# Fitting a minibinder to the ChsH2 OB-fold

An arginine projects from a β-strand of the target, placing a positive charge beside a patch of isoleucines. The target is a ChsH2 C-terminal OB-fold domain-containing protein from Actinomycetes, and the binder is a 67-residue miniprotein. All structures and binding outcomes here are computed predictions, with no experimental measurement behind them.

Target sequence: MTTTTECTDWLLDPGLVPDVAADPLAPLYEASARGELALPFCARCGIPLDLEQYVCDGCGSSESDWRVVEPTGVVHSATTMHRFEPGLVRTAEPYAILDVELFAGHRLIMTTLHPTARPPRIGDTVDVAFRQLGGVWIPAACITETYSNTTSSAEPTARTTAPIETEAHS

Starting binder: MKIFRFGSKVIFEYGNYSVVAEDGIVEIYNKEDEEYYVFEAQYNIRSKKDALSFLKVLIAAYEAPRR

Predicted starting complex, target first:
């Protein structure tokens, strides 16, 4: 509720904003502005493609089809940056860079939606959310810890109708 | 991309980058800059896809403080 739904990025300098009009990833950013995660698939054989992949490594086609996918996955790898660089990041606190394996099969490299209490771990559930960097909506990872949630394992969909974040009768 | 394994050590190269990873300690070397950084990371590299996506994390981490 506090800054987690704030539309402005907490970490990256706004000068790092992509130039959407010239960027091959324009479909990603356009969908992000609608709150959707759109990712490329091979138009011929249907396998997921990396974001910068022009040629399908399954069948050799150069045609891609951008589709809205389920914005859920798991942390596949992570590194924690302890090096602060003024002008590139806006925080002195450690931050994570993640490789997220999405249910659809894609791998996304992301930073988190907001600071995390602990470093993300392999297997943590990720819901992809969106925030602005320099006026452009960009995907960010919202991480759900799998075994340290005392209010429940979930802000799951069932919990979205729960009144307060720390519902006592849980 | 070339992936070489020796014991608990994983070594791979792609483009201008060379990576050595062992026991959660990862060294990435940029051949063009002739510089390297060492990171603590969690990874599980079972395939070329895993290695490539992890390399993208490391490149992002390497380049962030340099931009």
């Amino acid at each position: 509720m506090t800054t987690t739904t704030e539309c402005t990025d907490w970490l990256l300098d706004p000068g790092l904003v992509p130039d959407v009009a010239a960027d091959p990833l324009a479909p990603l950013y356009e969908a992000s502005a609608r709150g959707e995660l759109a990712l490329p698939f091979c138009a011929r054989c249907g396998i997921p493609l990396d974001l910068e992949q022009y040629v399908c490594d399954g069948c050799g086609s150069s045609e891609s089809d951008w589709r809205v996918v389920e914005p859920t996955g798991v942390v596949h790898s992570a590194t924690t940056m302890h090096r602060f660089e003024p002008g590139l990041v806006r925080t002195a606190e450690p931050y994570a860079i993640l490789d997220v394996e999405l249910f659809a099969g894609h791998r996304l490299i992301m930073t988190t939606l907001h600071p995390t209490a602990r470093p993300p771990r392999i297997g943590d559930t990720v819901d992809v959310a969106f925030r602005q960097l320099g006026g452009v909506w960009i995907p960010a990872a919202c991480i759900t810890e799998t075994y340290s949630n005392t209010t429940s394992s979930a802000e799951p969909t069932a919990r979205t109708t729960a009144p307060i974040e720390t519902e006592a009768h849980s | 991309m070339k992936i070489f394994r020796f014991g608990s050590k994983v070594i791979f190269e792609y483009g201008n980058y060379s990576v050595v990873a062992e026991d959660g300690i990862v060294e990435i070397y940029n051949k063009e800059d002739e510089e390297y950084y060492v990171f603590e990371a969690q990874y599980n590299i079972r395939s070329k896809k895993d290695a490539l996506s992890f390399l993208k994390v490391l490149i992002a981490a390497y380049e962030a403080p340099r931009r």

The binder's fifth strand runs along target residues A78 to R83, while its helix covers target I97, D99, R107 and I109. Each variant is compared with the parent, the best design so far, and its replacements carry forward only if it comes out ahead.

## F54→Y

F54→Y is expected to reduce affinity. The parent's helical F54 rests against target S77, whereas the variant cannot be placed reliably. Tyrosine adds only a hydroxyl, so this spot may lack the room or a hydrogen-bond partner for it.

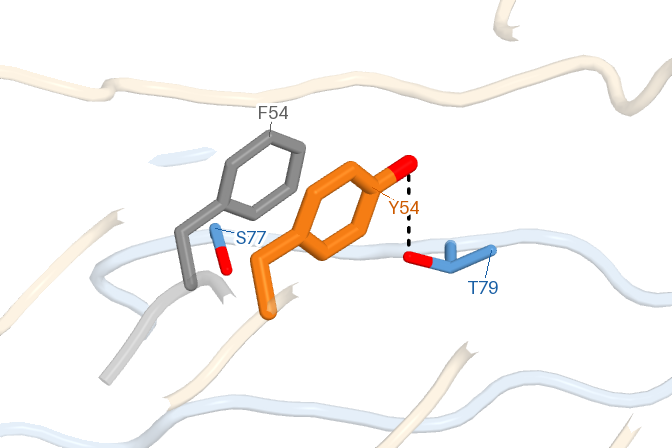
F54→Y near target S77 and T79, with the old side chain gray, the new one orange and target residues blue. The close-ups each come from a single predicted structure, whose polar contacts are dashed; the description keeps to bonds found in a majority of the models.

## R46→H + K56→E

Predicted affinity is lower with R46→H + K56→E, and the binding pose becomes uncertain. Binder R46 sits near the like-charged target R107, while K56 forms salt bridges with target D50 and E52. Putting glutamate opposite those acids plausibly outweighs any repulsion relieved at 46, though the effects are not separated.

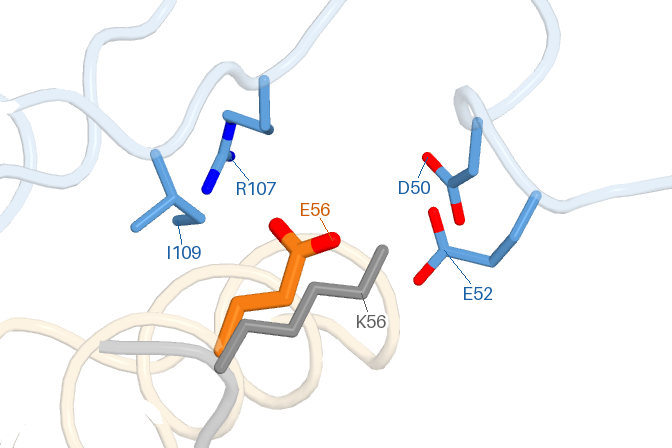
K56→E, laid onto the parent's pose, with target D50, E52, R107 and I109.

## R66→Q

R66→Q comes out ahead in the prediction and is kept. Neither side chain, at the end of the helix, holds a steady target contact. The pose shifts and binder P65 leaves target E85, but the contacts do not explain the gain.

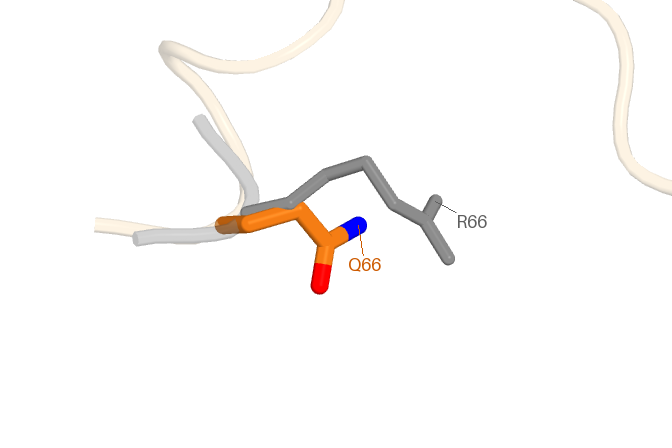
R66→Q, with the old binder laid onto the new pose and no target residue close enough to draw.

## R5→I + A41→N + F54→L

R5→I + A41→N + F54→L is predicted to diminish binding greatly, leaving no dependable pose. In the parent, R5 has no lasting target contact, A41 lies against target T79, and F54 meets target S77. Asparagine may crowd the strand interface, but any of the three could be responsible.

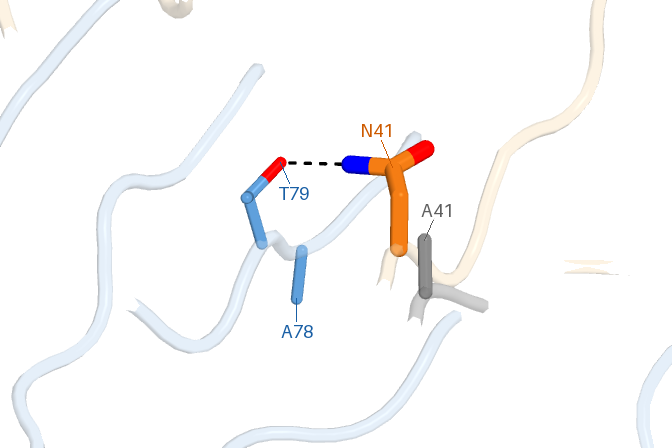
A41→N beside target A78 and T79.

## F39→Y + A41→V + R46→D

F39→Y + A41→V + R46→D is expected to hurt badly. The parent's three residues touch target M81, T79 and H169, respectively, and the variant finds no convincing placement. Position 41 has again grown, hinting that space there is tight, although that replacement is not isolated.

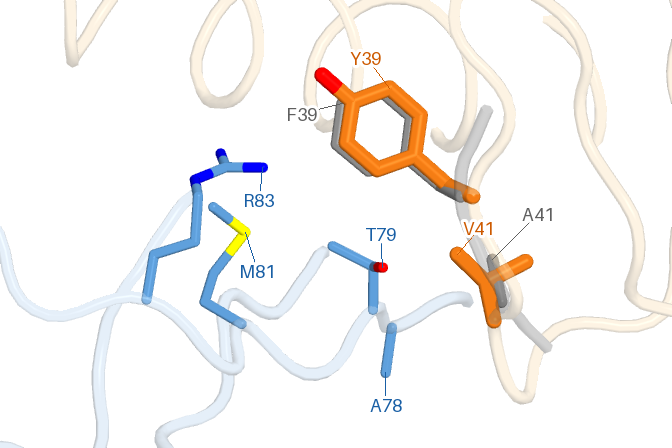
F39→Y + A41→V, laid onto the parent's pose, with target A78, T79, M81 and R83.

## V57→L + A64→L

Predicted affinity is much higher with V57→L + A64→L, and both helix replacements carry forward. L57 keeps target T79, I97 and D99, gives up I109, and reaches S77, A78 and L98. Where A64 only grazes the surface, L64 settles against target L12.

Binder N44 also gains a backbone hydrogen bond to target H76, while A60 leaves target I97. The longer nonpolar side chains probably fill the interface better, though their separate shares are unknown.

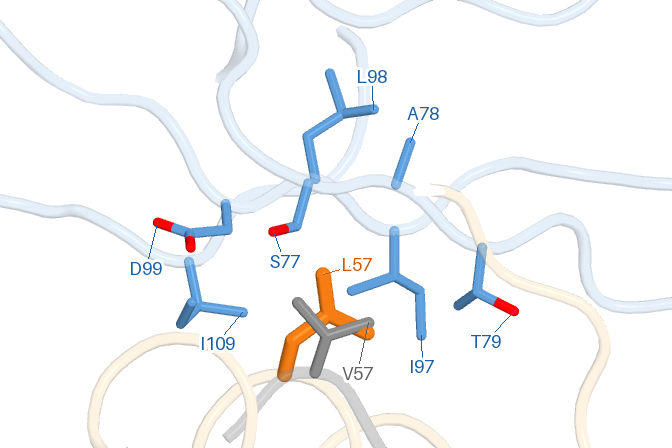
V57→L among target S77, A78, T79, I97, L98, D99 and I109.

## Y36→N + V38→L + E40→S

Y36→N + V38→L + E40→S comes out far behind in the prediction, without a trustworthy pose. The parent's Y36 and V38 make no steady target contact, and E40 bonds to target T79 through its backbone. Lost side-chain contacts therefore offer no explanation; perhaps the binder's strand itself is destabilized.

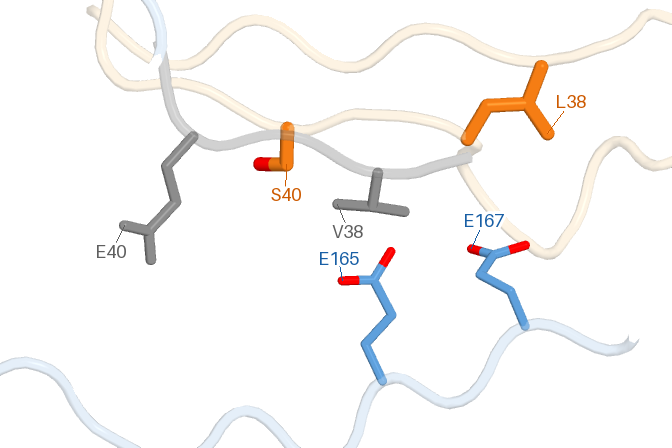
V38→L + E40→S, laid onto the parent's pose, with target E165 and E167.

## K49→R + S53→F + L58→A

K49→R + S53→F + L58→A is predicted to boost binding and becomes the parent. R49 retains the hydrogen bond to the backbone of target G105 and adds a salt bridge to target D50. F53 trades serine's hydrogen bond with target D99 for packing across target D50, R107 and I109. Position 58 stays out of steady contact.

As the pose shifts, binder E40 moves its backbone bond from target T79 to T80, L57 regains target I109, and F54 and N44 lose their steady contacts. Charge pairing and broader packing may both contribute.

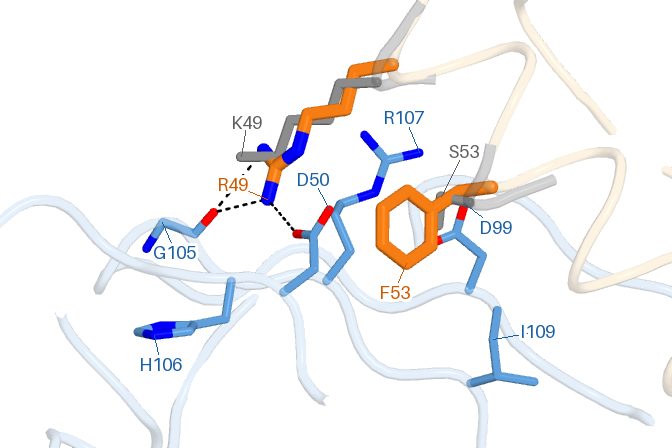
K49→R + S53→F with target D50, D99, G105, R107 and I109.

## Q42→T + Y43→L + N44→S

Q42→T + Y43→L + N44→S is expected to reduce affinity sharply. T42 preserves backbone pairing with target A78 but loses glutamine's hydrogen bonds to the backbone of target P120 and I122, presumably because it is too short. In the adjoining loop, position 43 remains marginal and S44 gains a backbone bond to target H76. Losing Q42 is the likeliest cause, though unproven.

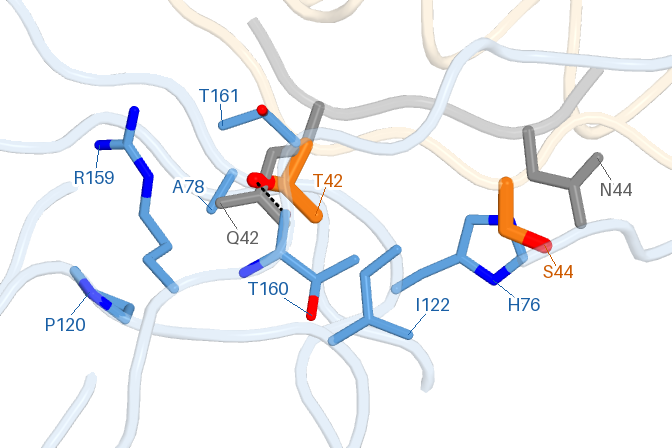
Q42→T + N44→S near target H76, A78, P120 and I122.

## A60→V

A60→V leaves predicted affinity about level, so alanine stays. On the helix, A60 merely brushes target I97 and I109, while valine sits against I97. An added nonpolar contact need not bring a net gain.

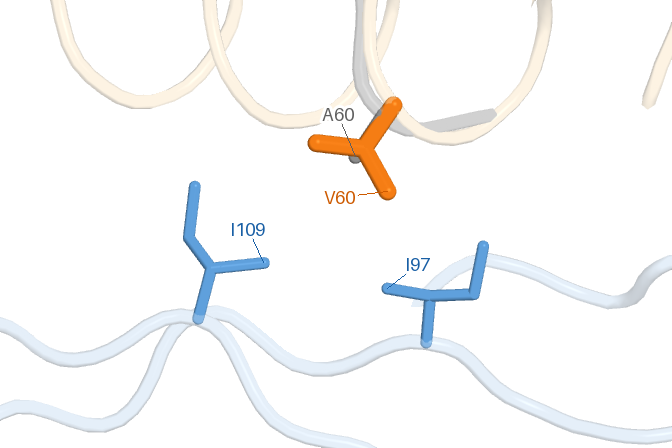
A60→V beside target I97 and I109.

## V38→L + L57→F

V38→L + L57→F is predicted to diminish binding. F57 exchanges target I109 for A78, and position 38 loses a faint touch with target R83. Binder F39 also leaves target M81, and E40's backbone bond slips from target T80 to T79. The ring may displace the strand, although V38→L could also disturb it.

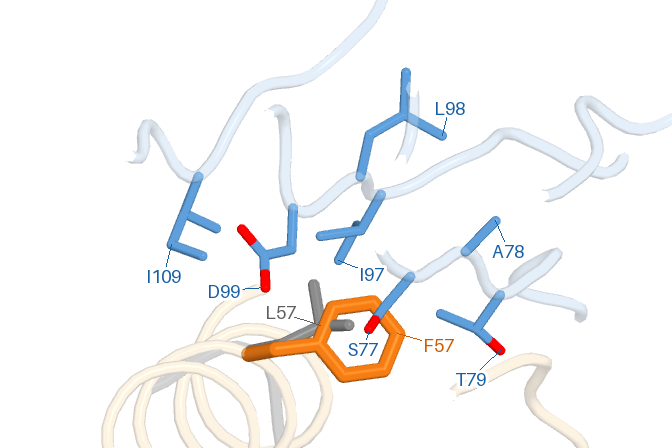
L57→F among target S77, A78, T79, I97, L98 and I109.

## E40→N + A41→S + L57→Y

With E40→N + A41→S + L57→Y, predicted affinity is much lower. S41 and Y57 both hydrogen-bond to target T79, and Y57 also bonds to the backbone of target I97. However, position 40 loses its bonds to target T80 and H82, and binder F39 and A61 part from target M81. The new polar contacts apparently cannot repay the lost strand pairing and packing.

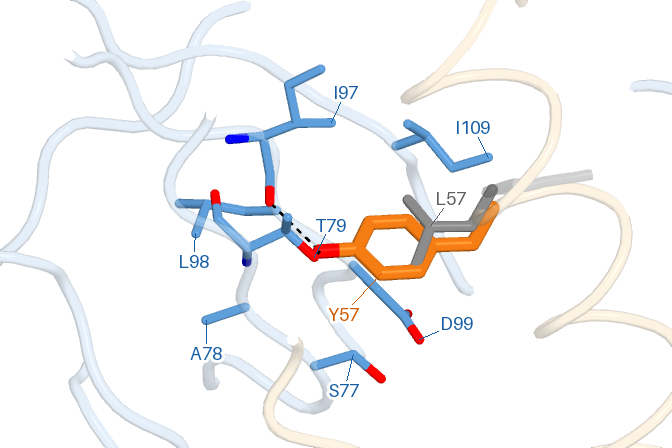
L57→Y among target S77, T79, I97, L98, D99 and I109.

## F53→Q + P65→G

F53→Q + P65→G comes out roughly even in the prediction and is not adopted. Q53 still lies along target R107 but loses target D50 and I109. Near the helix end, G65 only skims target M81, which proline packs against. Both replacements could be neutral, or they could cancel.

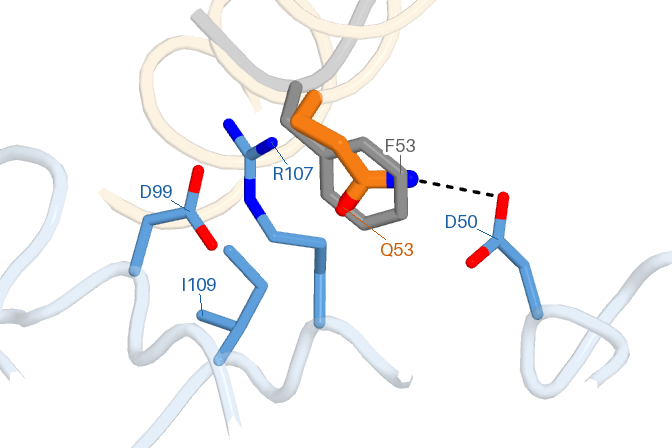
F53→Q with target D50, D99, R107 and I109.

## D50→T

D50→T on the binder's helix is expected to hurt. The aspartate hydrogen-bonds to target H76 and forms a salt bridge with target R107, whereas threonine keeps only the packing against H76. This single replacement suggests that the carboxylate matters here.

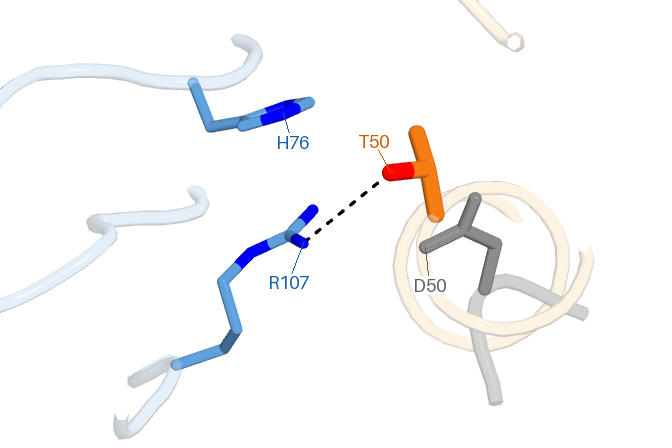
Binder D50→T with target H76 and R107.

## F39→P

F39→P comes out behind in the prediction. Proline still touches target M81, but the pose shifts: position 39 takes over E40's backbone pairing with target T80, while binder Y37 and L57 lose target R83 and I109, respectively. With its constrained backbone and no amide hydrogen, proline probably distorts this strand.

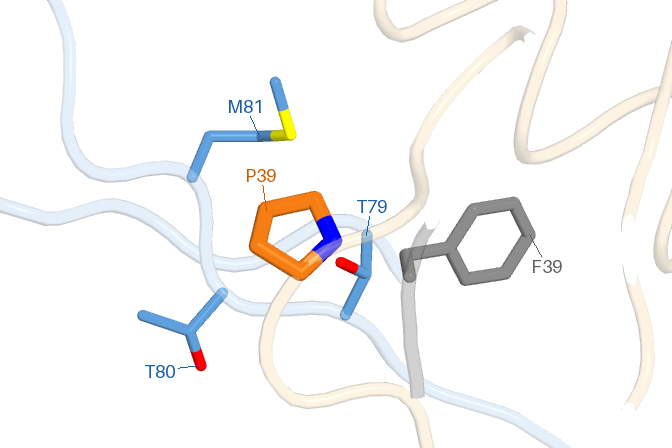
F39→P, with the old binder laid onto the new pose, near target T79, T80 and M81.

## F53→I

Predicted affinity is essentially unchanged by F53→I, and the parent stands. Isoleucine keeps target R107 and meets target D99 instead of D50 and I109, while binder L57 loses target L98. A bulky nonpolar side chain seems sufficient, aromatic or not.

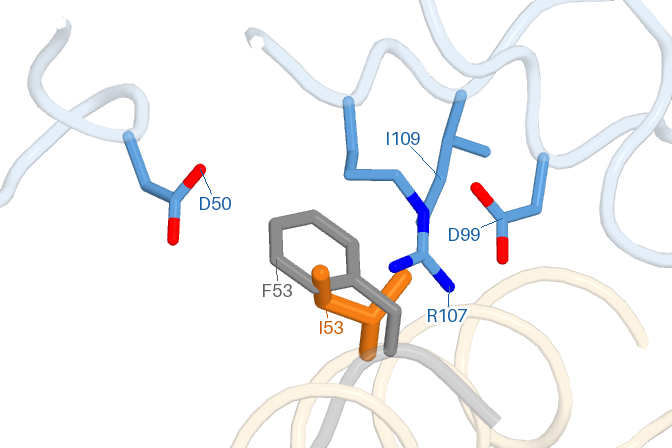
F53→I with target D50, D99, R107 and I109.

## P65→G

P65→G alone is expected to enhance affinity and is kept. Proline's packing against target M81 gives way to glancing contacts with target M81, R83, F84, E85 and Y95. These hardly explain the gain, but removing proline may relax the helix end. Since F53→Q + P65→G only matches the same parent, glutamine at 53 probably offsets this benefit.

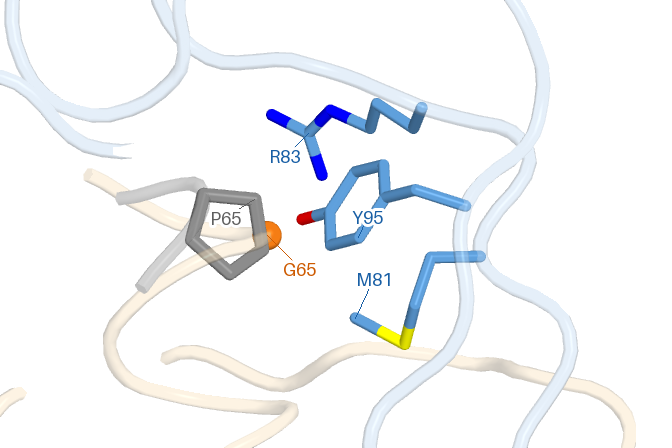
P65→G, with the old binder laid onto the new pose, near target M81, R83 and Y95.

## K2→R

K2→R is expected neither to help nor to hurt appreciably, so lysine remains. The replacement conserves charge on the binder's first strand, where neither residue engages the target consistently.

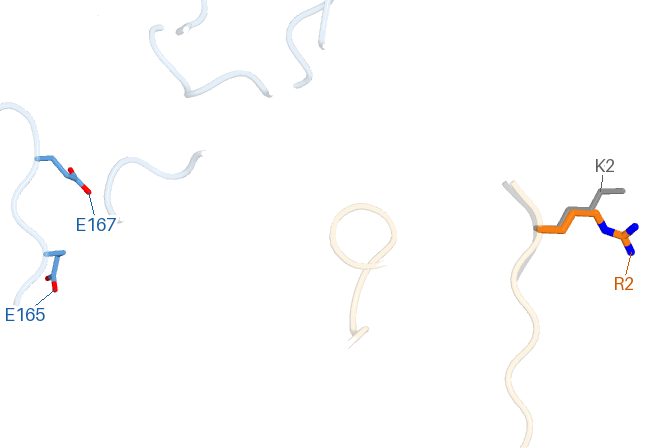
K2→R with target E165 and E167.

## The resulting binder and the target's preferences

The best design carries K49→R + S53→F + V57→L + L58→A + A64→L + P65→G + R66→Q. Its predicted affinity is far above that of the start, and its interface is modelled with confidence.

Final binder: MKIFRFGSKVIFEYGNYSVVAEDGIVEIYNKEDEEYYVFEAQYNIRSKRDALFFLKLAIAAYELGQR

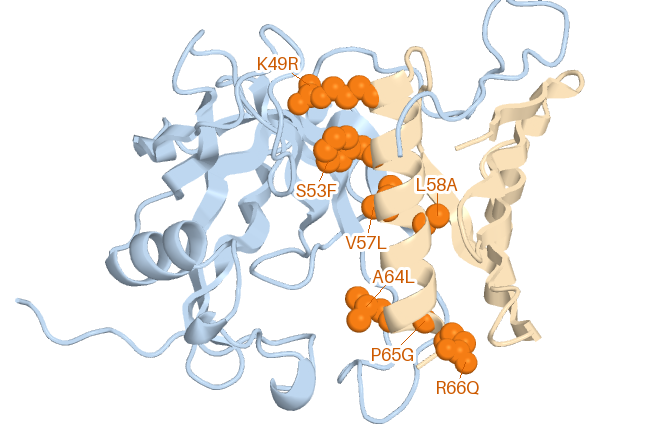
The final complex, with the target pale blue, the binder pale orange and side chains that differ from the start as orange spheres.

The predictions favor a regular binder strand whose backbone pairs with target T80 and A78 at positions 40 and 42. Aromatic Y37 and F39 cover target M81, a small residue appears safest at 41, and Q42 is long enough to hydrogen-bond to the backbone of target I122.

On the helix, they favor aspartate at 50 for target H76 and R107, with arginine at 49 reaching target D50 and a bulky nonpolar residue at 53 lying along R107. Leucines at 57 and 64, introduced together, give the largest predicted gain and finish packed around target I97.

The predictions disfavor proline at 39 or 65, tyrosine at 54 and loss of the acid at 50. Less certainly, because the evidence comes from combined replacements, they also argue against an aromatic ring at 57, an acid at 56, a larger residue at 41 and a shorter one at 42.